The target is Maturase K from Psyllidae: MEYGIAFWDGSSSADSIFILQKRAIRSIFLLDSRSSCRGLFKSNKILTFYGSFILRLLSLFHHYSHTFPSHAHSYSTRGGGRLIIPRVNHTSYYYLGVTLYNKIPAELKSLNQKLFIDNLKKILIELEPYTIEDFNSANLT

The starting antibody Fv, numbered sequentially along each chain, was: VH: QVQLVETGGGLVQPGGSLRLSCEASEITISDYEMTWVRQAPGKGLEWVSLIGKVRLSFLSDSLKGRFTVSRDNSKNTMNLEMNSLRAGDTAVYYCARSGKDNDRVLAVWGQGTTVTVSS VL: AIQLTQSPSSLSASVGDRVTITCQATHDIDDDLNWYQQKPGKAPKLLIYDASNLHTGVPSRFSGSGFGTTFTFTISSLQPEDIATYFCHQKDNHRHIFGPGTKVEIK

Predicted starting complex, target first:
């Protein structure tokens, strides 16, 4: 888990894996090797690599916010500090997770873990993100 | 017969605000992607915004910070809030619905509402 | 981002003439290109989707073809009611993109 998350923070490695996913999709649907996969992930209800990554990352943060509420809501809680911090040691993943989680509407954040994952998965399939920035630039209502 | 009716257009001074509404008949608007498209006098079609079926909305980059799209499912309407209006925002504003099983097309269009920004 | 161009920007033809309009995309978009008709003072109307499929109720004199970056829209026998501006269109990554339009008039 920790190793996989740290590895995905490198954009060049993630792009390589997404290229392999696109090649697999093209092979499954008998498409030309240069054909766009845009729309195919959505229409087949398949998460892109980046959709899967974002889902996993935000599911982790949602779990922590319900288990350790002060941690999830506090960037710089100097008085509260790090009360009980899970062993997720990758600072860039933590920063990224907080940044993306802060974009999630309060209504979604209030859901239990199963409902949060189910709703977020539907959003990510609809979005069909090709990059992390595709999620950052989207407006969630 | 599916119909889309835009309202809320009018004359406004630069820097002013307007709220446009698109009301749908005989469909549940939340089952479709809904889109705002505008057309300045004598000009082509320009995409403004869309609101998706699943909590997503998108806005033309040039309009971010000034316009906001929303959906009110209880009234079966899509709304466009326009702030800090400029002369360049003068246009007919159309709402449009996606195809039933094809969200890449704009299958149903309203008749449009005219927004005029003039001092 | 994808940009669409159209040629010609306008044309004038006689009733019964064959009319052809071209749309160019800056990137390969497969068959993901649609055509709309806008009569003067009216809202646009979908004619053709996915390059070549006629939308319901559209007369068979309208047709489209193309794949990749070059797309063609044809009216096989121009009728007086076909006076309109014709737009190509594509949805790219949650954004709608329109060509500049081609105005068609009767001589």
């Amino acid at each position: 888990m920790e190793y996989g998350i740290a590895f995905w923070d490198g954009s060049s490695s993630a792009d390589s894996i997404f290229i392999l996913q696109k090649r697999a999709i093209r092979s499954i649907f008998l498409l030309d090797s240069r054909s766009s996969c845009r729309g195919l992930f959505k229409s087949n209800k398949i998460l892109t690599f980046y959709g899967s990554f974002i889902l996993r990352l935000l599911s982790l943060f949602h779990h922590y916010s319900h288990t350790f509420p002060s941690h999830a809501h506090s960037y710089s809680t100097r008085g509260g500090g790090r009360l009980i911090i899970p062993r997720v040691n990758h600072t860039s993943y933590y920063y990224l997770g907080v940044t993306l989680y802060n974009k999630i509407p309060a209504e979604l954040k209030s859901l239990n873990q199963k409902l949060f994952i189910d709703n977020l998965k539907k959003i990510l399939i609809e979005l069909e993100p090709y990059t992390i920035e595709d999620f950052n630039s989207a407006n969630l209502t | 017969q599916v119909q889309l009716v835009e309202t809320g257009g009018g004359l406004v001074q630069p820097g002013g605000s307007l709220r446009l509404s698109c009301e749908a008949s005989e469909i549940t608007i939340s089952d479709y992607e809904m889109t705002w498209v505008r057309q300045a006098p004598g000009k082509g079609l320009e995409w403004v915004s869309l609101i998706g079926k699943v909590r997503l909305s998108f806005l033309s980059d040039s309009l971010k910070g000034r316009f906001t799209v929303s959906r009110d499912n209880s009234k079966n309407t899509m709304n466009l809030e326009m702030n800090s209006l400029r002369a360049g925002d003068t246009a007919v504003y159309y709402c449009a619905r996606s195809g039933k099983d094809n969200d890449r097309v704009l299958a149903v269009w309203g008749q449009g509402t005219t927004v005029t920004v003039s001092s | 981002a994808i940009q669409l161009t159209q040629s010609p920007s306008s044309l004038s033809a006689s009733v019964g003439d064959r009319v052809t309009i071209t749309c160019q995309a800056t990137h390969d978009i497969d068959d993901d290109l649609n055509w709309y008709q806008q009569k003067p003072g009216k809202a646009p109307k979908l004619l053709i989707y996915d390059a070549s499929n006629l939308h319901t109720g559209v007369p068979s004199r309208f047709s489209g073809s193309g794949f990749g970056t070059t797309f063609t829209f044809t009216i096989s026998s121009l009728q007086p009611e076909d006076i309109a501006t014709y737009f190509c269109h594509q949805k790219d990554n949650h954004r709608h993109i329109f060509g500049p339009g081609t105005k068609v008039e009767i001589k």

Every structure and every change in binding described here was predicted, not measured.

## Design 1: VH V54F

VH V54F scored above the starting design and became the incumbent. In CDR-H2, Val54 had rested against the target's helical residues Lys122, Ile123 and Glu126. Phe54 kept Lys122 and Ile123 but exchanged Glu126 for Asn119, suggesting that a broad ring covered this helix better than a short, branched side chain.

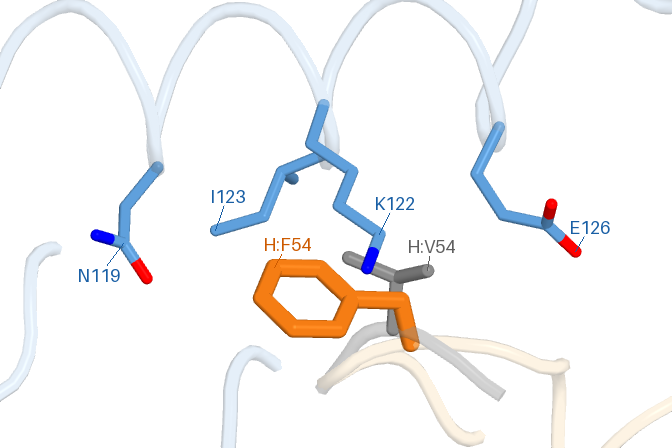
VH V54F is shown with the old side chain in gray, the new one in orange, and target Asn119, Lys122, Ile123 and Glu126 in blue. Throughout, dashed lines are the polar contacts of just the one model drawn; the discussion ignores those that don't recur across predictions.

## Design 2: VH L56R/R104G, VL H94F

VH L56R/R104G with VL H94F ranked far lower than the incumbent. No reliable pose emerged. VH Leu56 had nestled among target Ile123, Glu126, Leu127 and Leu140, a largely nonpolar patch where arginine may be costly to bury. However, VH Arg104 had contacted target Arg38, and VL His94 target Leu127, so any of the edits could have contributed.

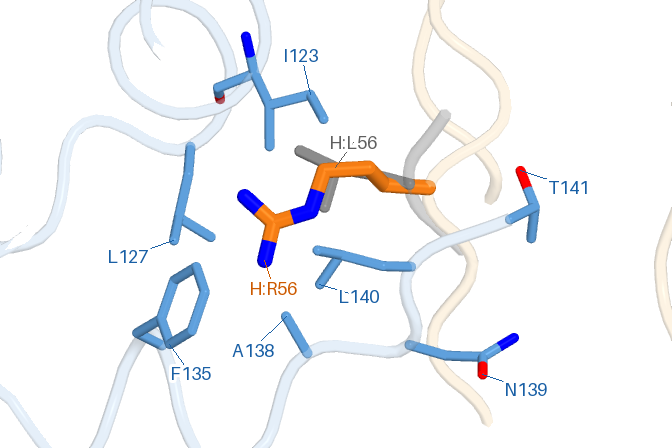
VH L56R is overlaid on the incumbent's pose beside target Ile123, Leu127 and Leu140.

## Design 3: VH F54Y/S57D/F58Y

VH F54Y/S57D/F58Y was predicted to be deleterious. Tyr54 hydrogen-bonded to target Asn119 instead of packing against it, Asp57 preserved the bonds to target Asn139, and Tyr58 kept target Ala138 but lost Leu127. Added polarity may have cost the loop useful nonpolar contact, though no edit was isolated.

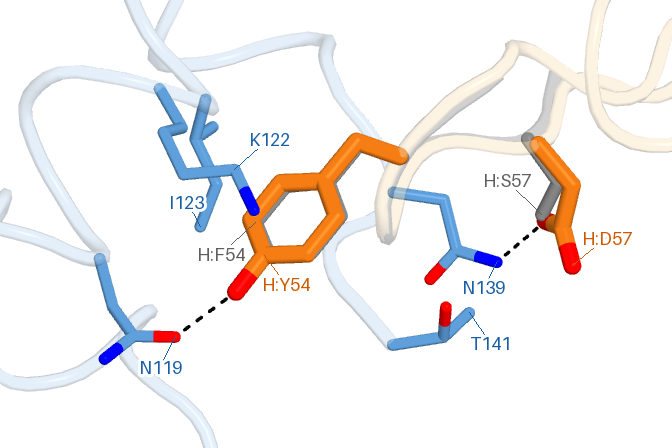
VH F54Y/S57D is shown with target Asn119, Lys122, Ile123 and Asn139.

## Design 4: VH R55N/L56R/F58W

VH R55N/L56R/F58W scored far below the incumbent. Its placement was uncertain, leaving only the old contacts as evidence. VH Arg55 had formed a salt bridge with target Glu107 and lain along Leu108, Ile123 and Thr141, a reach asparagine probably could not match. The charge at VH 56 and extra bulk at VH 58 were also suspects.

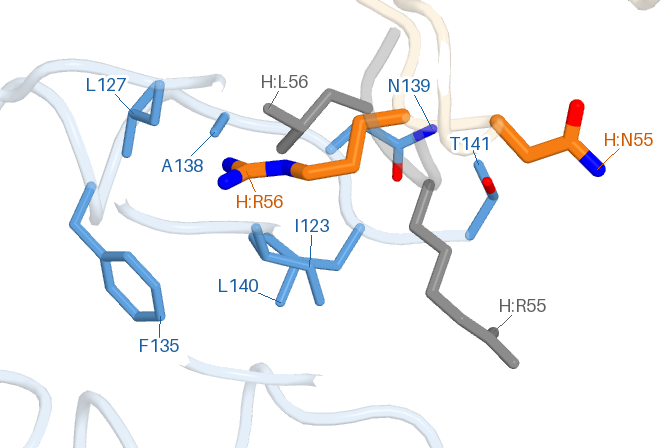
VH R55N/L56R is superimposed on the incumbent's pose near target Ile123, Leu127, Leu140 and Thr141.

## Design 5: VH F54V, VL N93R

The design carrying VH F54V and VL N93R was predicted to bind more weakly. In CDR-L3, Arg93 replaced a hydrogen bond to target Asp134 with a salt bridge and also reached Arg38, Tyr130 and the Glu128 backbone. VH Val54, however, gave up target Asn119. Undoing the earlier gain plausibly outweighed whatever the arginine offered.

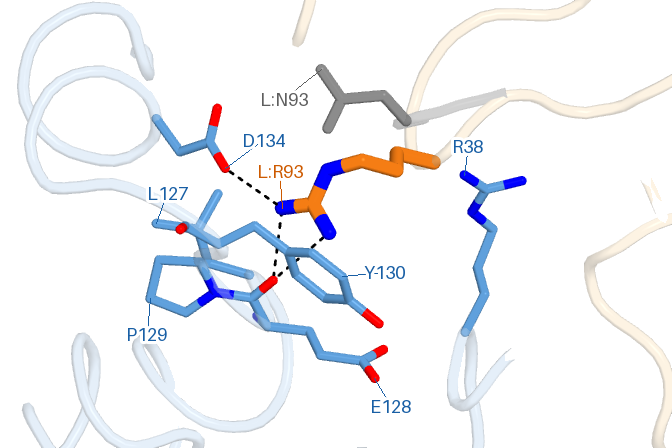
VL N93R is shown near target Arg38, Glu128, Tyr130 and Asp134, with the old binder overlaid on the new pose.

## Design 6: VH F54E/S57D

VH F54E/S57D was predicted to be strongly deleterious. Glu54 lost target Asn119 and lay against Glu126, while VH Asp57 still bonded to target Asn139. Replacing a ring with an acid beside another acid was a likely cost, although S57D could have shared the blame.

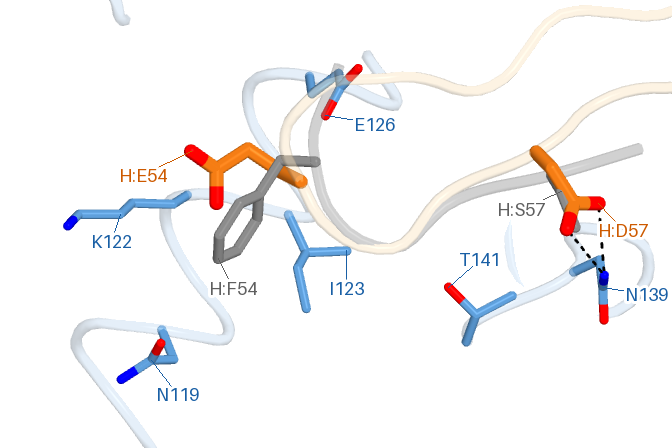
VH F54E/S57D appears with target Asn119, Lys122, Glu126 and Asn139.

## Design 7: VH S57T, VL H94F

VH S57T with VL H94F ranked higher, and both edits joined V54F in the incumbent. VH Thr57 retained serine's hydrogen bonds to target Asn139, including the backbone pairing. VL Phe94 stayed against target Leu127 but lost histidine's bond to its backbone. Threonine may favor an extended backbone, and phenylalanine suits a leucine neighbor, but their contributions could not be separated.

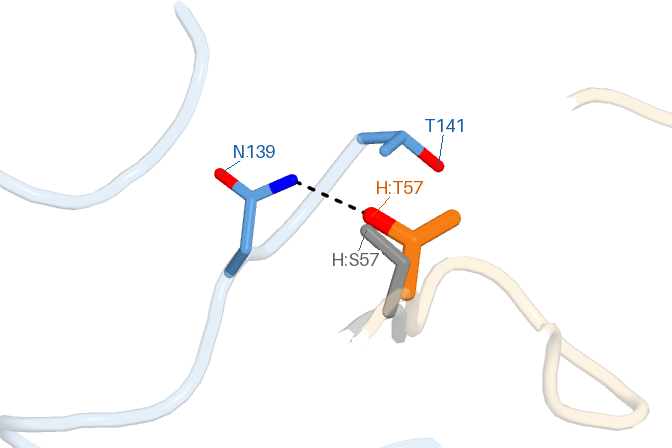
VH S57T is shown beside target Asn139 and Thr141.

## Design 8: VH R55T

VH R55T scored far below the new incumbent. The complex could not be modelled with confidence, but this lone edit showed that VH Arg55 mattered. Threonine presumably lacked both the length to cover target Leu108 and Ile123 and the charge to attract Glu107.

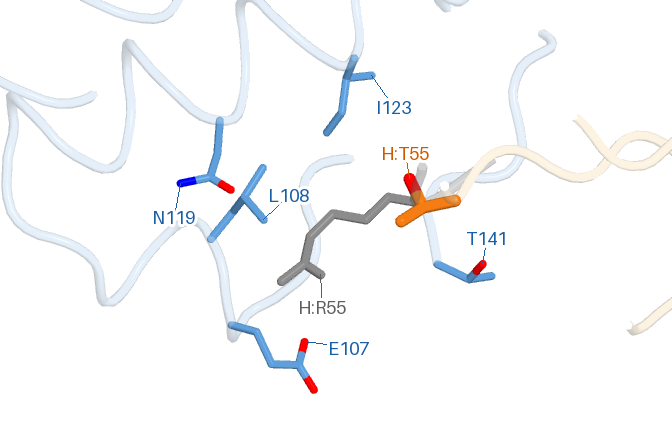
VH R55T appears with target Glu107, Leu108, Ile123 and Thr141.

## Design 9: VH R55L

VH R55L ranked far lower. Again there was no dependable pose. Although arginine's stem had touched nonpolar target residues, hydrophobicity alone was apparently insufficient, pointing to a need for length, positive charge or both.

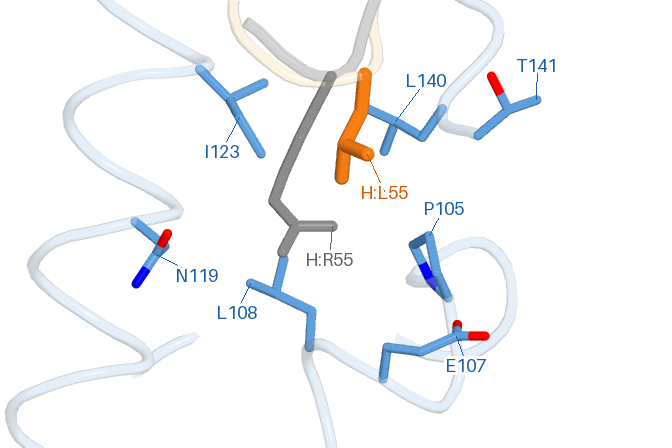
VH R55L is shown among target Glu107, Leu108, Ile123 and Thr141.

## Design 10: VH R55G/L56I/R104L

VH R55G/L56I/R104L was predicted to be strongly deleterious. Its binding geometry remained unresolved. VH Arg104 had no stable target contact in this incumbent, and losing VH Arg55 could have sufficed to explain the drop, so little was learned about the other edits.

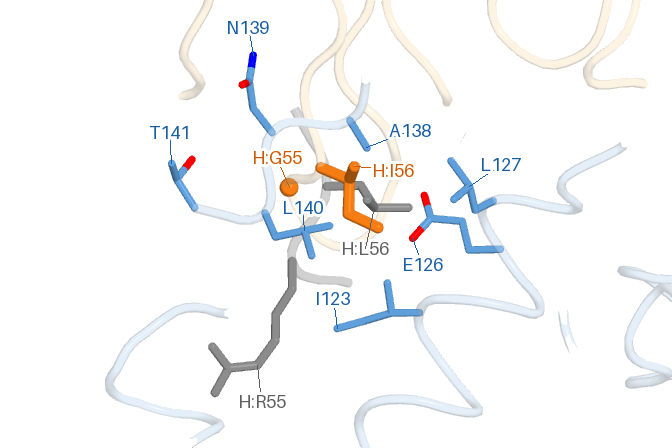
VH R55G/L56I is drawn with target Ile123, Glu126, Leu127 and Thr141.

## Design 11: VH R55K, VL D30Y

VH R55K with VL D30Y scored below the incumbent. VH Lys55 preserved the packing and the backbone pairing with target Thr141, but not the salt bridge to Glu107. VL Tyr30 traded a hydrogen bond to the target's Ser36 backbone for packing against Arg34 and Ser36. The milder drop suggested that a long, positive side chain partly replaced arginine, though the VL edit blurred the comparison.

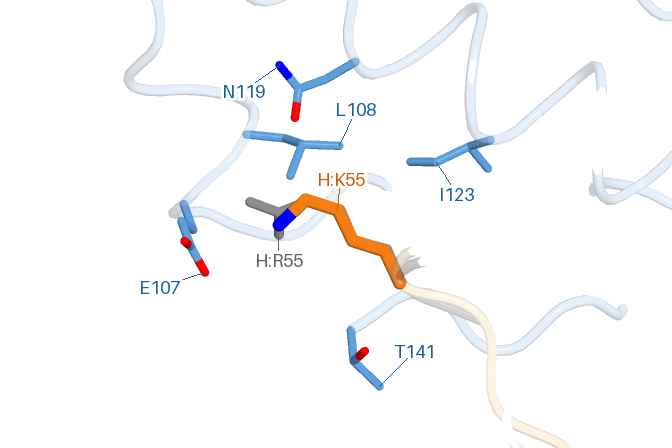
VH R55K appears beside target Glu107, Leu108, Ile123 and Thr141.

## Design 12: VH F54L

With VH F54L, the Fv was predicted to bind much more weakly. Leu54 touched target Lys122 and Glu126 but lost Asn119 and Ile123. As both side chains are hydrophobic, the ring's reach and flat shape probably made the difference.

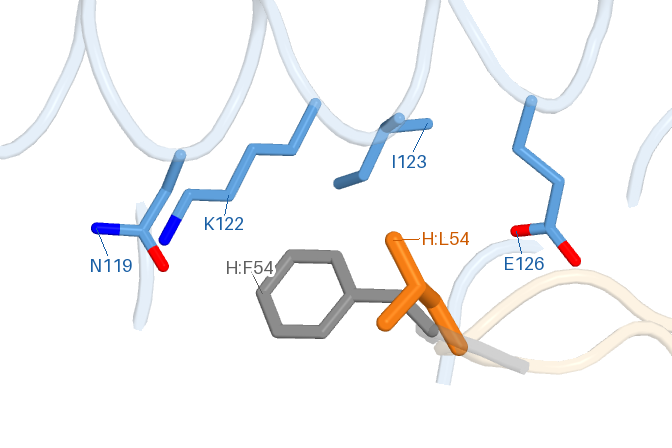
VH F54L is shown against target Asn119, Lys122, Ile123 and Glu126.

## Design 13: VH K53G

VH K53G ranked far lower than the incumbent. The Lys53 backbone had hydrogen-bonded to target Glu126, which Gly53 only grazed. VH Phe54 also lost its backbone bond to that residue, and VL Phe94 left target Leu127. Glycine's flexibility may have loosened CDR-H2, so side-chain identity can matter even where the backbone makes the contact.

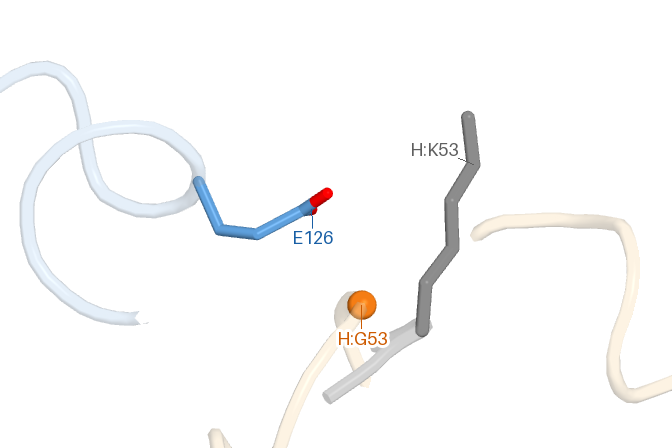
VH K53G is drawn next to target Glu126.

## Design 14: VH D103F, VL F94P

Combining VH D103F with VL F94P was predicted to be deleterious. In CDR-H3, Phe103 leaned on target Lys42 and Ser43 but sacrificed aspartate's salt bridge to Lys42. VL Pro94 lost target Leu127 and found no lasting replacement. Either loss could have explained the result.

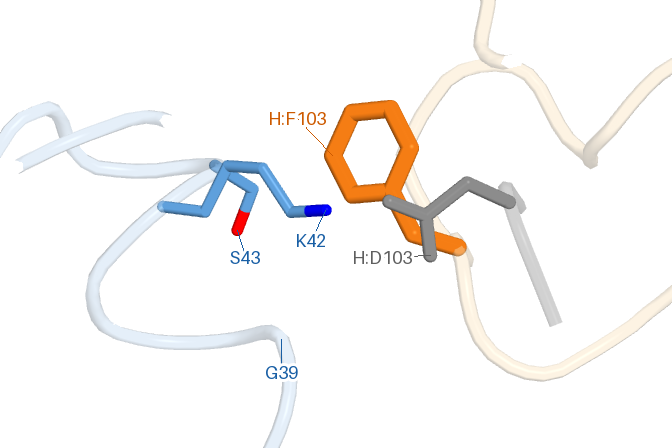
VH D103F appears with target Gly39, Lys42 and Ser43.

## Design 15: VH G52P/F54W

VH G52P/F54W scored far below the incumbent. Trp54 covered the same target residues as phenylalanine but lost the backbone bond to Glu126, which VH Pro52 now pressed against. These contacts did not readily explain so large a drop; proline's rigidity or tryptophan's bulk may have strained the loop.

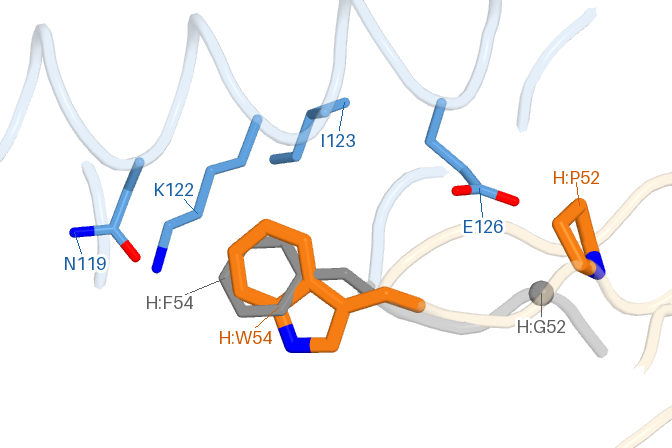
VH G52P/F54W is shown with target Asn119, Lys122, Ile123 and Glu126.

## Design 16: VH F58I/D103E, VL N93Y

VH F58I/D103E with VL N93Y ranked far lower. VL Tyr93 made closer contact with target Arg38, Leu127 and Asp134, and VH Glu103 kept the salt bridge to target Lys42. However, VH Ile58 lost target Leu127, VH Leu56 lost target Leu140, and VH Thr57 lost a hydrogen bond to target Asn139. Erosion along CDR-H2 seemingly outweighed the new contacts.

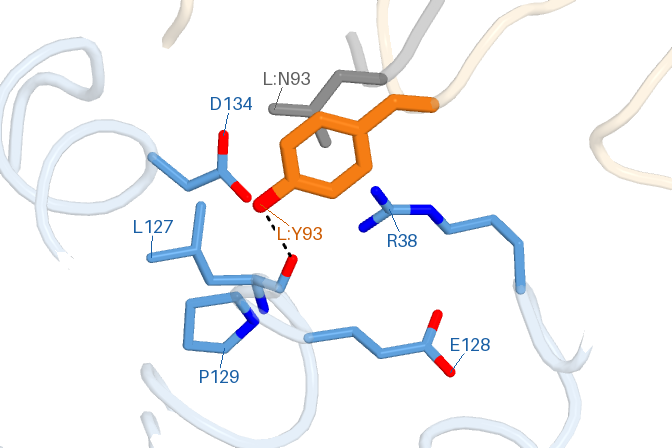
VL N93Y is drawn near target Arg38, Leu127 and Asp134.

## Design 17: VH E33R/L56Y, VL N93R

The design with VH E33R/L56Y and VL N93R was predicted to bind more tightly and became the incumbent. In CDR-H1, Glu33 had paired with target Lys42 while lying near the like-charged Glu126. Arg33 reversed this arrangement, forming a salt bridge with target Glu126 and bonding to the backbones of Glu126 and Leu127, despite nearby Lys42.

VH Tyr56 gave up target Ile123 and Leu140 but hydrogen-bonded to Glu126. VL Arg93 formed a salt bridge with target Asp134, as did the unedited VL Asp32 with target Arg38. Better matching of the target's acids was a plausible explanation, though no single edit could be credited.

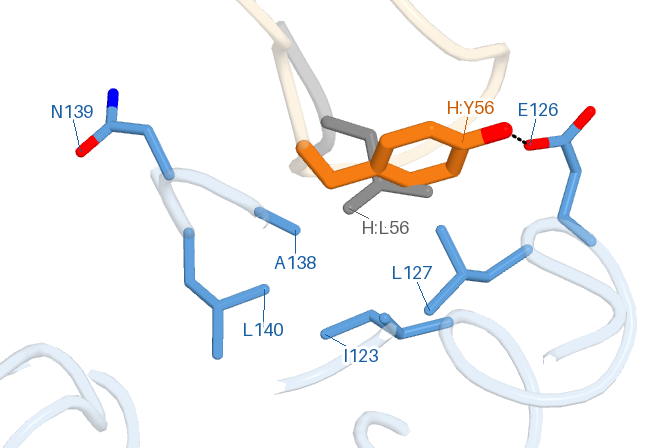
VH L56Y is shown with target Ile123, Glu126, Leu127 and Leu140.

## What this target wants

Design 17 was the best overall and ranked far higher than the start, carrying VH E33R/V54F/L56Y/S57T and VL N93R/H94F: VH: QVQLVETGGGLVQPGGSLRLSCEASEITISDYRMTWVRQAPGKGLEWVSLIGKFRYTFLSDSLKGRFTVSRDNSKNTMNLEMNSLRAGDTAVYYCARSGKDNDRVLAVWGQGTTVTVSS VL: AIQLTQSPSSLSASVGDRVTITCQATHDIDDDLNWYQQKPGKAPKLLIYDASNLHTGVPSRFSGSGFGTTFTFTISSLQPEDIATYFCHQKDRFRHIFGPGTKVEIK

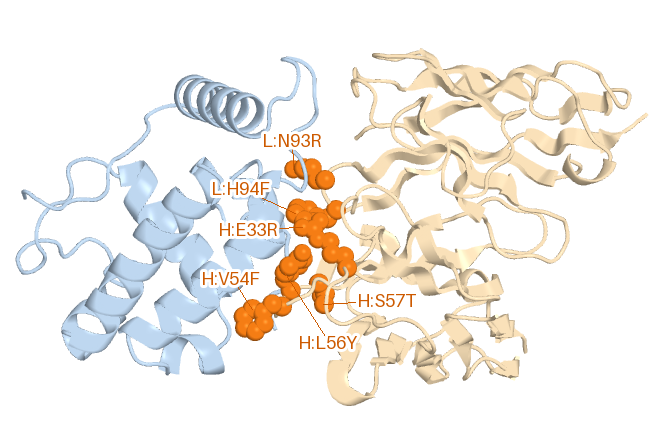
The whole final complex shows the target in pale blue, the binder in pale orange, and side chains changed from the start as orange spheres.

The predictions favored an interface centered on CDR-H2. They preferred phenylalanine at VH 54, against target Asn119, Lys122 and Ile123, and arginine at VH 55, along target Leu108, Ile123 and Thr141. That arginine's salt bridge to Glu107 was absent from the final model, so its reach may matter as much as its charge. The best design also used a small hydrogen-bonding residue at VH 57 for target Asn139, and aromatic rings at VH 56, VH 58 and VL 94 around target Leu127.

Around this core, the favored combination paired opposite charges: VH Arg33 with target Glu126, VL Arg93 with target Asp134, and VH Asp103 with target Lys42.

The predictions most clearly disfavored glycine at VH 53, aliphatic residues at VH 54, and shorter, uncharged residues at VH 55. Arginine at VH 56, aspartate at VH 57, replacements for VH Phe58, and proline at VH 52 or VL 94 appeared only in lower-ranking combinations, so the case against each was less certain.